# Mutating a nanobody against a cyclic nucleotide-binding domain protein

The target is a cyclic nucleotide-binding domain-containing protein from Bdellovibrionales.

Target sequence: MYSLIKKQANDVVLTEGTLEPYIYIIKSGTLNAIKSHGRQTQVIAQLNPGDFVGEMAHLGSVKAHSASIVAAVDSELIQIDADKIFDVLAQNPIWLKALLKNLVKKIEVANNKQHPKFN

Starting nanobody, numbered sequentially along the chain: QVQLVESGGGLAQAGGSLRLSCAASGRTLSFVATAWFRQPPGKEREFVAAGAWYNGKTYYADSVKGRFTISRDNAKNTVYLQMNSLKPEDTAVYYCAANNGGYVDNPEDYDYWGQGTQVTVSS

Predicted complex (target, then binder):
Amino acid sequence: MYSLIKKQANDVVLTEGTLEPYIYIIKSGTLNAIKSHGRQTQVIAQLNPGDFVGEMAHLGSVKAHSASIVAAVDSELIQIDADKIFDVLAQNPIWLKALLKNLVKKIEVANNKQHPKFN
Amino acid sequence: QVQLVESGGGLAQAGGSLRLSCAASGRTLSFVATAWFRQPPGKEREFVAAGAWYNGKTYYADSVKGRFTISRDNAKNTVYLQMNSLKPEDTAVYYCAANNGGYVDNPEDYDYWGQGTQVTVSS
Repeated sequence: MYSLIKKQANDVVLTEGTLEPYIYIIKSGTLNAIKSHGRQTQVIAQLNPGDFVGEMAHLGSVKAHSASIVAAVDSELIQIDADKIFDVLAQNPIWLKALLKNLVKKIEVANNKQHPKFN
Repeated sequence: QVQLVESGGGLAQAGGSLRLSCAASGRTLSFVATAWFRQPPGKEREFVAAGAWYNGKTYYADSVKGRFTISRDNAKNTVYLQMNSLKPEDTAVYYCAANNGGYVDNPEDYDYWGQGTQVTVSS
């Protein structure tokens, strides 16, 4: 169903360009989203309790994480098997999945406009 | 709040080895990159090595490539510089540094610095 996992500050949760079978929800602590180009690095977002992590790679058009996610402080995450989310969507009316896909697409477009240097 | 403390410096013979440690004390925040810089006598500070731990990449100055290795032990909140095949020109004060973004080899992009540890390599 889901697992609680602990991460120490500086632990890597997700690596840019990869895909894992999990999505996370931050229960406590803070994570940073990091992108890089060559030798240049940038923290592009801070993620807080209640935020999802990794959902865009599973729900979006590109099946790879767009940023690396690192624990900024000691943190606790709810780990969810991504297939469980798709099982839930399959048990619901088709328009719910279409709505989620449309929202994800809008977020992808907005993110590309905000960070073109690192896209 | 964030304090970086270097240790492990000292006197070594040419061809010998030393291992420097950089411990981050009292900290609960992450860094994007950590690096070692050095200042030889009478010279400006120069880049030695860096780790961008979020993607596992490491970077080295040409003068130390193949001889020095940067690593970390995140459980101990410590970064290391293993220095092998030491040469007299490696004599310098070695500084640990950390940042939250920027170029990994540019000292101006580092916000947190240790006090330095002296390494002296005799011929």

All structures and binding outcomes here are computational predictions, and none has been measured.

## 1. p.Tyr103Gln

The first mutant, p.Tyr103Gln in CDR3, left predicted affinity about the same. The starting design had no reliable docking pose, so there were no tyrosine contacts to compare. The glutamine lay against the target's Arg39, but that brought no clear benefit, and the starting design remained the running best.

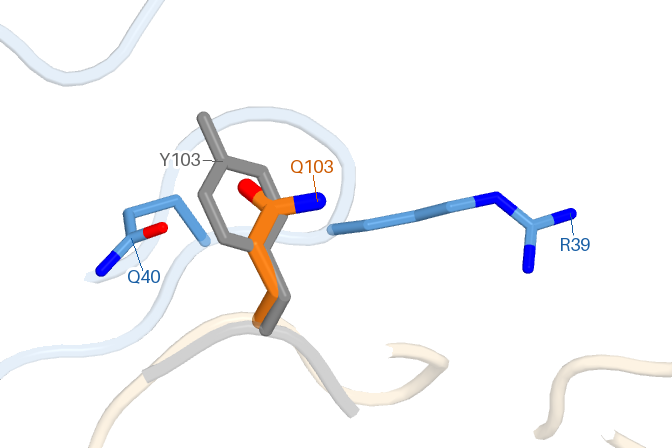
The p.Tyr103Gln mutation near target Arg39 and Gln40, with the old side chain in gray, the new one in orange and target residues in blue. Only one of the repeated predictions is pictured each time, with dashes for its possible hydrogen bonds; the text follows the consensus of the predictions, so the two can differ.

## 2. p.Tyr103Trp

With p.Tyr103Trp at the same position, computed binding was again essentially unchanged. Neither this mutant nor the starting design settled into a dependable pose. A larger aromatic ring here was apparently not enough to anchor the nanobody, and tyrosine stayed.

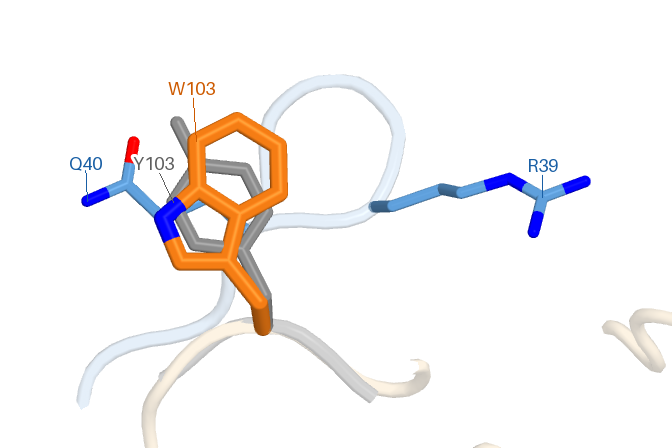
Position 103 in p.Tyr103Trp, shown with target Arg39 and Gln40.

## 3. p.Asn55Tyr

In CDR2, p.Asn55Tyr gave a poorer predicted binder. It replaced a small polar amide with a bulky ring, but the pose was uncertain both before and after, so no contact explains the decline. Asn55 was retained.

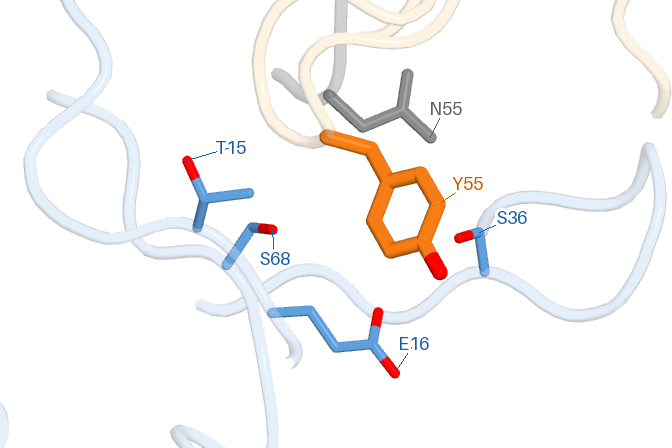
The p.Asn55Tyr mutation with target Thr15, Glu16, Ser36 and Ser68.

## 4. p.Leu29Trp

The CDR1 mutation p.Leu29Trp made little difference to predicted affinity. The tryptophan only grazed the target's Asn10 and Ala72. A large hydrophobic side chain generally pays off when its surface is buried, which such a glancing contact probably could not achieve. The running best did not change.

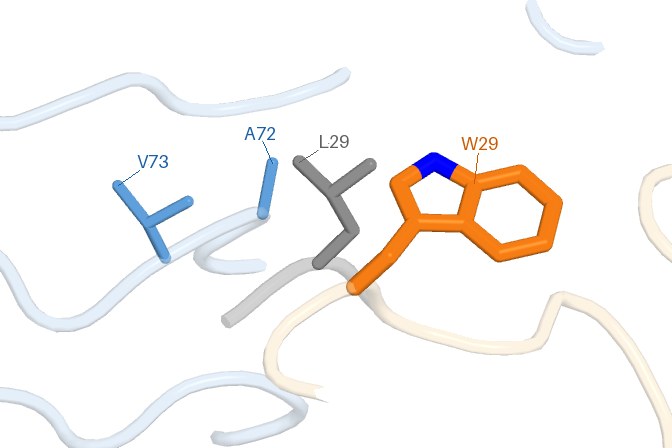
A close-up of p.Leu29Trp with target Ala72 and Val73.

## 5. p.Tyr59Phe

Computed binding held roughly steady with p.Tyr59Phe, which removed a hydroxyl from CDR2. The phenylalanine rested against the target's Arg39, a reasonable partner for an aromatic ring. Without a trustworthy starting pose, the role of the missing hydroxyl could not be judged. Tyr59 was kept.

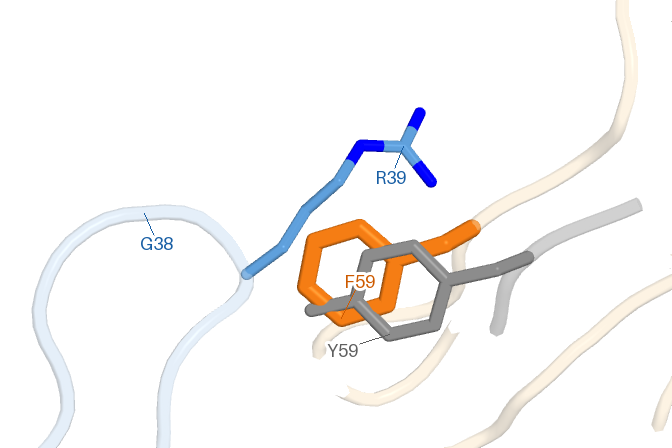
The p.Tyr59Phe mutation beside target Gly38 and Arg39.

## 6. p.Ala52Met

Predicted affinity increased with p.Ala52Met, also in CDR2. Where the alanine version had no settled pose, the methionine lay against the target's Arg39 and Thr41. Its long, flexible, nonpolar side chain can fit along the carbon-rich parts of polar residues, and that extra reach plausibly helped seat the nanobody. This mutant became the running best.

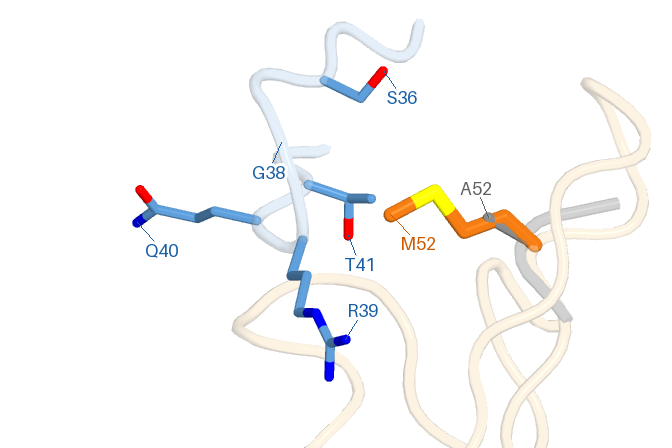
The p.Ala52Met mutation with target Ser36, Gly38, Arg39, Gln40 and Thr41.

## 7. p.Ser30Phe

Adding p.Ser30Phe in CDR1 produced a better predicted binder. The serine had touched the target's Asn10 and Ala72, with a hydrogen bond between its backbone and that of Ala72. Phenylalanine gave up that bond and the Asn10 contact, kept Ala72, and reached target Asn32 and Val70.

Valine and alanine offer a nonpolar surface, and covering it with a ring was probably worth more than the lost bond. The running best now carried Met52 and Phe30.

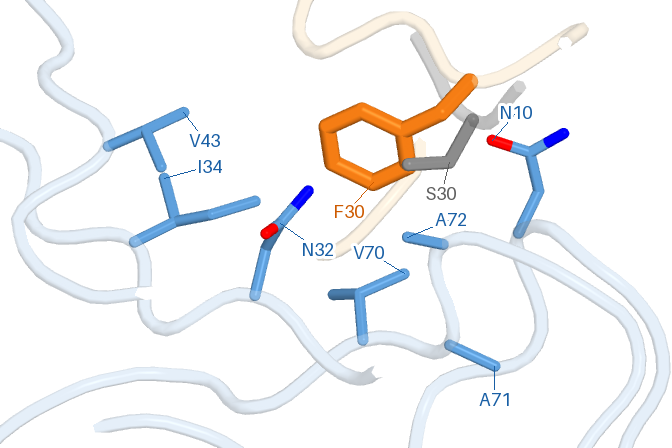
The p.Ser30Phe mutation among target residues including Asn10, Asn32, Val70 and Ala72.

## 8. p.Phe30Thr

When p.Phe30Thr was tried at that position, computed binding went down. Threonine touched the target's Asn10 and Ala72 and hydrogen-bonded to the backbone of Ala71 and Ala72, but it did not reach Asn32 or Val70. The binder's Tyr103 also lost contact with target Arg39.

As with serine, hydrogen bonding from a small residue seemed a poor substitute for the ring's coverage. Phe30 stayed.

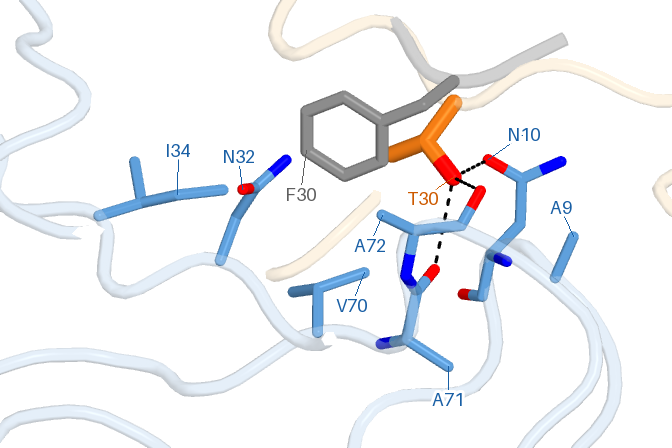
Position 30 in p.Phe30Thr, with target residues including Asn10, Asn32, Val70, Ala71 and Ala72.

## 9. p.Thr28Ala

The nearby CDR1 mutation p.Thr28Ala had no appreciable effect on predicted affinity. Threonine had only brushed the target's Ala72, and alanine made no consistent contact. The binder's Leu29 also lost its backbone hydrogen bond to target Asn10, at no evident cost. Position 28 appeared peripheral, and the mutation was not carried forward.

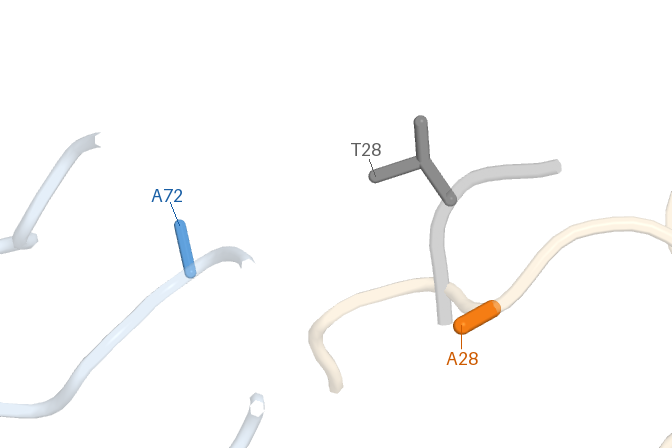
The p.Thr28Ala mutation near target Ala72.

## 10. p.Val104Trp

In CDR3, p.Val104Trp yielded about as good a predicted binder as the running best. Valine had both pressed against the target's Arg39 and shared a backbone-to-backbone hydrogen bond with it. Tryptophan kept the contact but lost the bond.

Other contacts shifted too. The binder's Tyr54 traded target Val70 for Thr41, and its Tyr59 let go of Gly38 and Arg39. Meanwhile, the nanobody's framework residues Arg72 and Asn74 gained hydrogen bonds to target Asn10 and Gln8, respectively. These gains and losses may have cancelled out, and Val104 was retained.

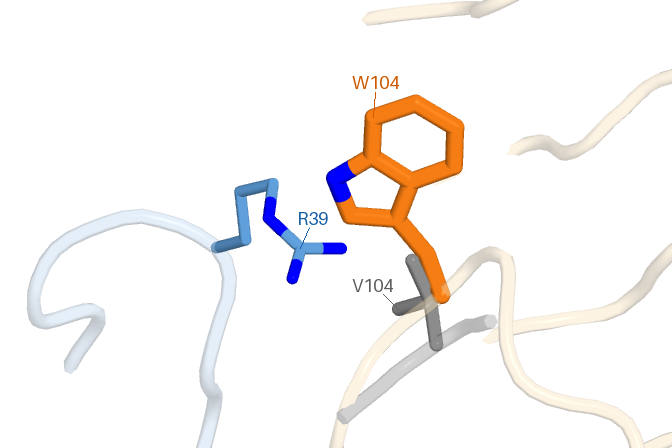
A close-up of p.Val104Trp with target Arg39.

## 11. p.Met52Asn

Predicted affinity decreased sharply with p.Met52Asn. In the running best, methionine lay against the target's Thr41, whereas with asparagine the complex had no reliable pose. Asparagine is shorter and much more polar. Since alanine had also left the pose unresolved, this site seemed to need methionine's length, its nonpolar character or both. Met52 remained.

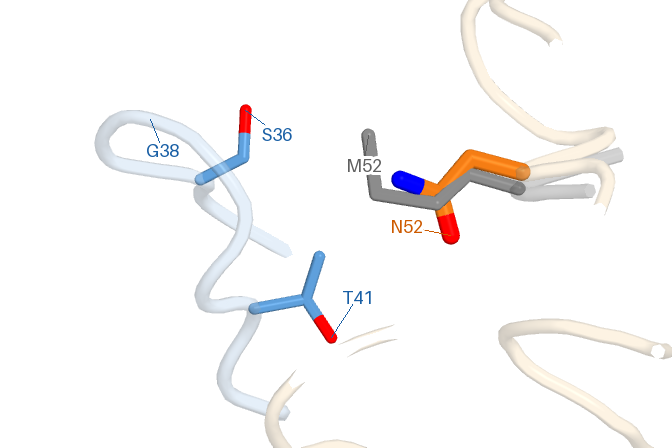
The p.Met52Asn mutation with target Ser36, Gly38 and Thr41.

## 12. p.Asp105Trp

The CDR3 mutation p.Asp105Trp made a far poorer predicted binder. Aspartate had formed a salt bridge with the target's Arg39, and with tryptophan the nanobody could no longer be placed with confidence. Losing the negative charge opposite that arginine is the likeliest cause, although the added bulk could also have interfered. Asp105 was kept.

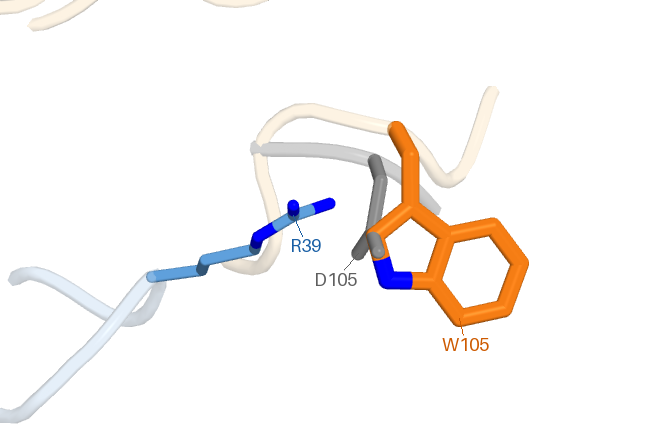
Position 105 in p.Asp105Trp, shown with target Arg39.

## 13. p.Tyr54His

Computed binding went up with p.Tyr54His in CDR2. Tyrosine had contacted the target's Ile34, Ser68 and Val70 and hydrogen-bonded to Ser36. Histidine kept Ile34 and Ser68, dropped the other interactions, and formed a hydrogen bond to Ser68 and another, through its own backbone, to Thr15. Elsewhere, the binder's Met52 added contacts with target Ser36 and Arg39, and framework Arg72 bonded to the backbone of target Asn10.

A smaller ring with polar nitrogens may suit this partly nonpolar, partly hydroxyl-bearing surface and let its neighbors settle closer. His54 joined Met52 and Phe30 in the running best.

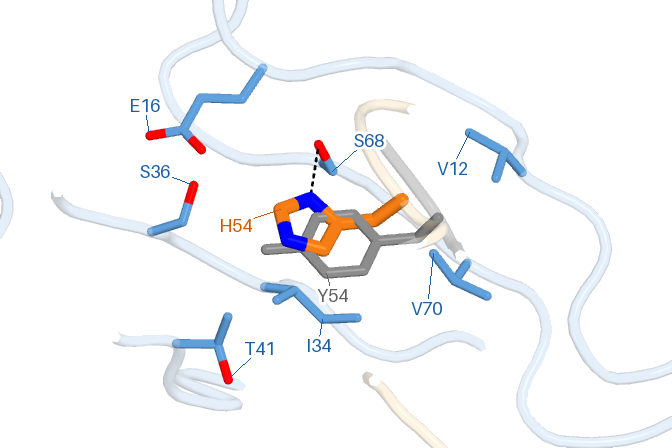
The p.Tyr54His mutation among target residues including Ile34, Ser36, Ser68 and Val70.

## 14. p.Phe31Tyr

Back in CDR1, p.Phe31Tyr gave a better predicted binder. Phenylalanine had engaged the target's Asn10 through a backbone hydrogen bond alone. Tyrosine preserved that bond and also nestled against Asn10, while the binder's framework Asn77 gained a hydrogen bond to target Gln8.

The added hydroxyl had no hydrogen bond of its own to the target, so the benefit may have come from a closer fit along this polar loop. Tyr31 was carried into the new running best.

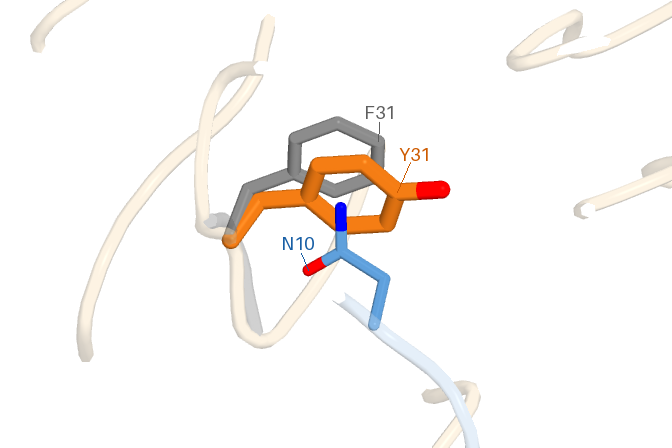
The p.Phe31Tyr mutation beside target Asn10.

## 15. p.Phe30Arg

With p.Phe30Arg, predicted affinity decreased. Phenylalanine had by now covered the target's Asn32, Val70, Ala71 and Ala72, of which arginine retained only Ala72. In CDR2, the binder's His54 switched to bonding with target Ser68 through its own backbone, and Asn55 gained a hydrogen bond to target Ser36.

Arginine is large, but its flexible, charged side chain did not cover the same patch. Together with serine and threonine, this suggested that the site favored a broad nonpolar face over length or polarity. Phe30 was retained.

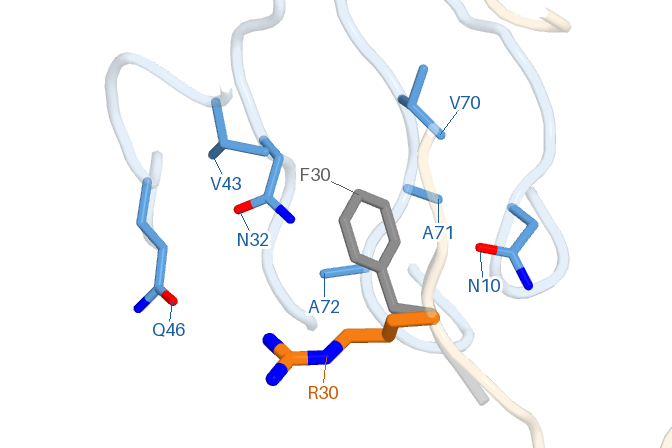
The p.Phe30Arg mutation with target residues including Asn32, Val70, Ala71 and Ala72.

## 16. p.Tyr59Trp

Computed binding scarcely moved with p.Tyr59Trp. The CDR2 tyrosine had hydrogen-bonded to the backbone of target Gly38 and leaned on Arg39. Tryptophan lost the bond but lay against both residues, so its wider ring may have made up the difference. Like the earlier phenylalanine, it offered no clear advantage, and Tyr59 stayed.

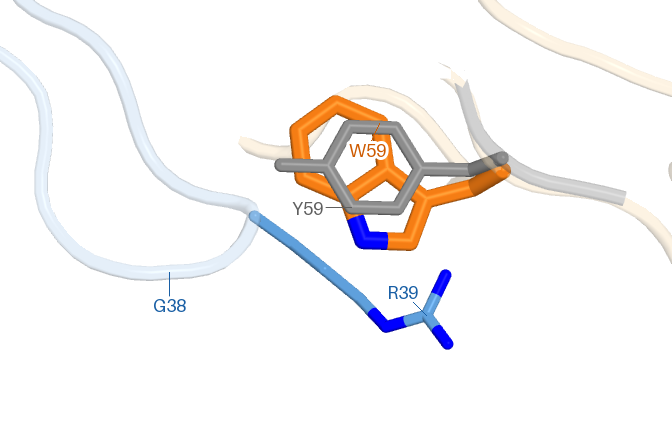
A close-up of p.Tyr59Trp with target Gly38 and Arg39.

## The overall best design

The best design was p.Ser30Phe/p.Phe31Tyr/p.Ala52Met/p.Tyr54His, reached with mutant 14. It was a far better predicted binder than the starting nanobody and had a confidently modelled interface.

Final sequence: QVQLVESGGGLAQAGGSLRLSCAASGRTLFYVATAWFRQPPGKEREFVAAGMWHNGKTYYADSVKGRFTISRDNAKNTVYLQMNSLKPEDTAVYYCAANNGGYVDNPEDYDYWGQGTQVTVSS

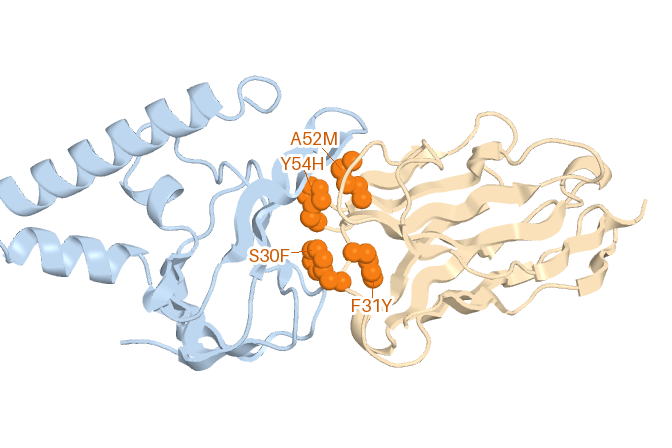
The whole final complex, with the target in pale blue, the binder in pale orange and the side chains that differ from the start as orange spheres.

## What this target wants from a binder

Around target Arg39 and Thr41, the predictions favored a long nonpolar side chain at binder position 52 and a negative charge at 105, supplied by Met52 and Asp105. CDR3 added backbone hydrogen bonds from Gly102 to Thr41 and from Val104 to Arg39, while Tyr103 bonded to target Gln40. Binder position 59, also beside Arg39, tolerated each aromatic residue tried.

On the patch formed by target Asn32, Val70, Ala71 and Ala72, the predictions favored a nonpolar ring at binder position 30. Near target Ile34 and Ser68, they preferred a compact, hydrogen-bonding histidine to tyrosine at 54. Along the polar loop from target Gln8 to Asp11, they favored tyrosine over phenylalanine at 31, accompanied by hydrogen bonds from the CDR1 backbone and the nanobody's framework residues Arg72, Asn74 and Asn77.

The predictions argued most strongly against a short polar residue at binder position 52 and against trading the Asp105 salt bridge for a bulky ring. They also disfavored the small polar and positively charged residues tried at 30 and, for reasons the contacts did not reveal, tyrosine at 55. Size alone was a poor guide, since tryptophan improved computed binding at none of the positions where it was tried.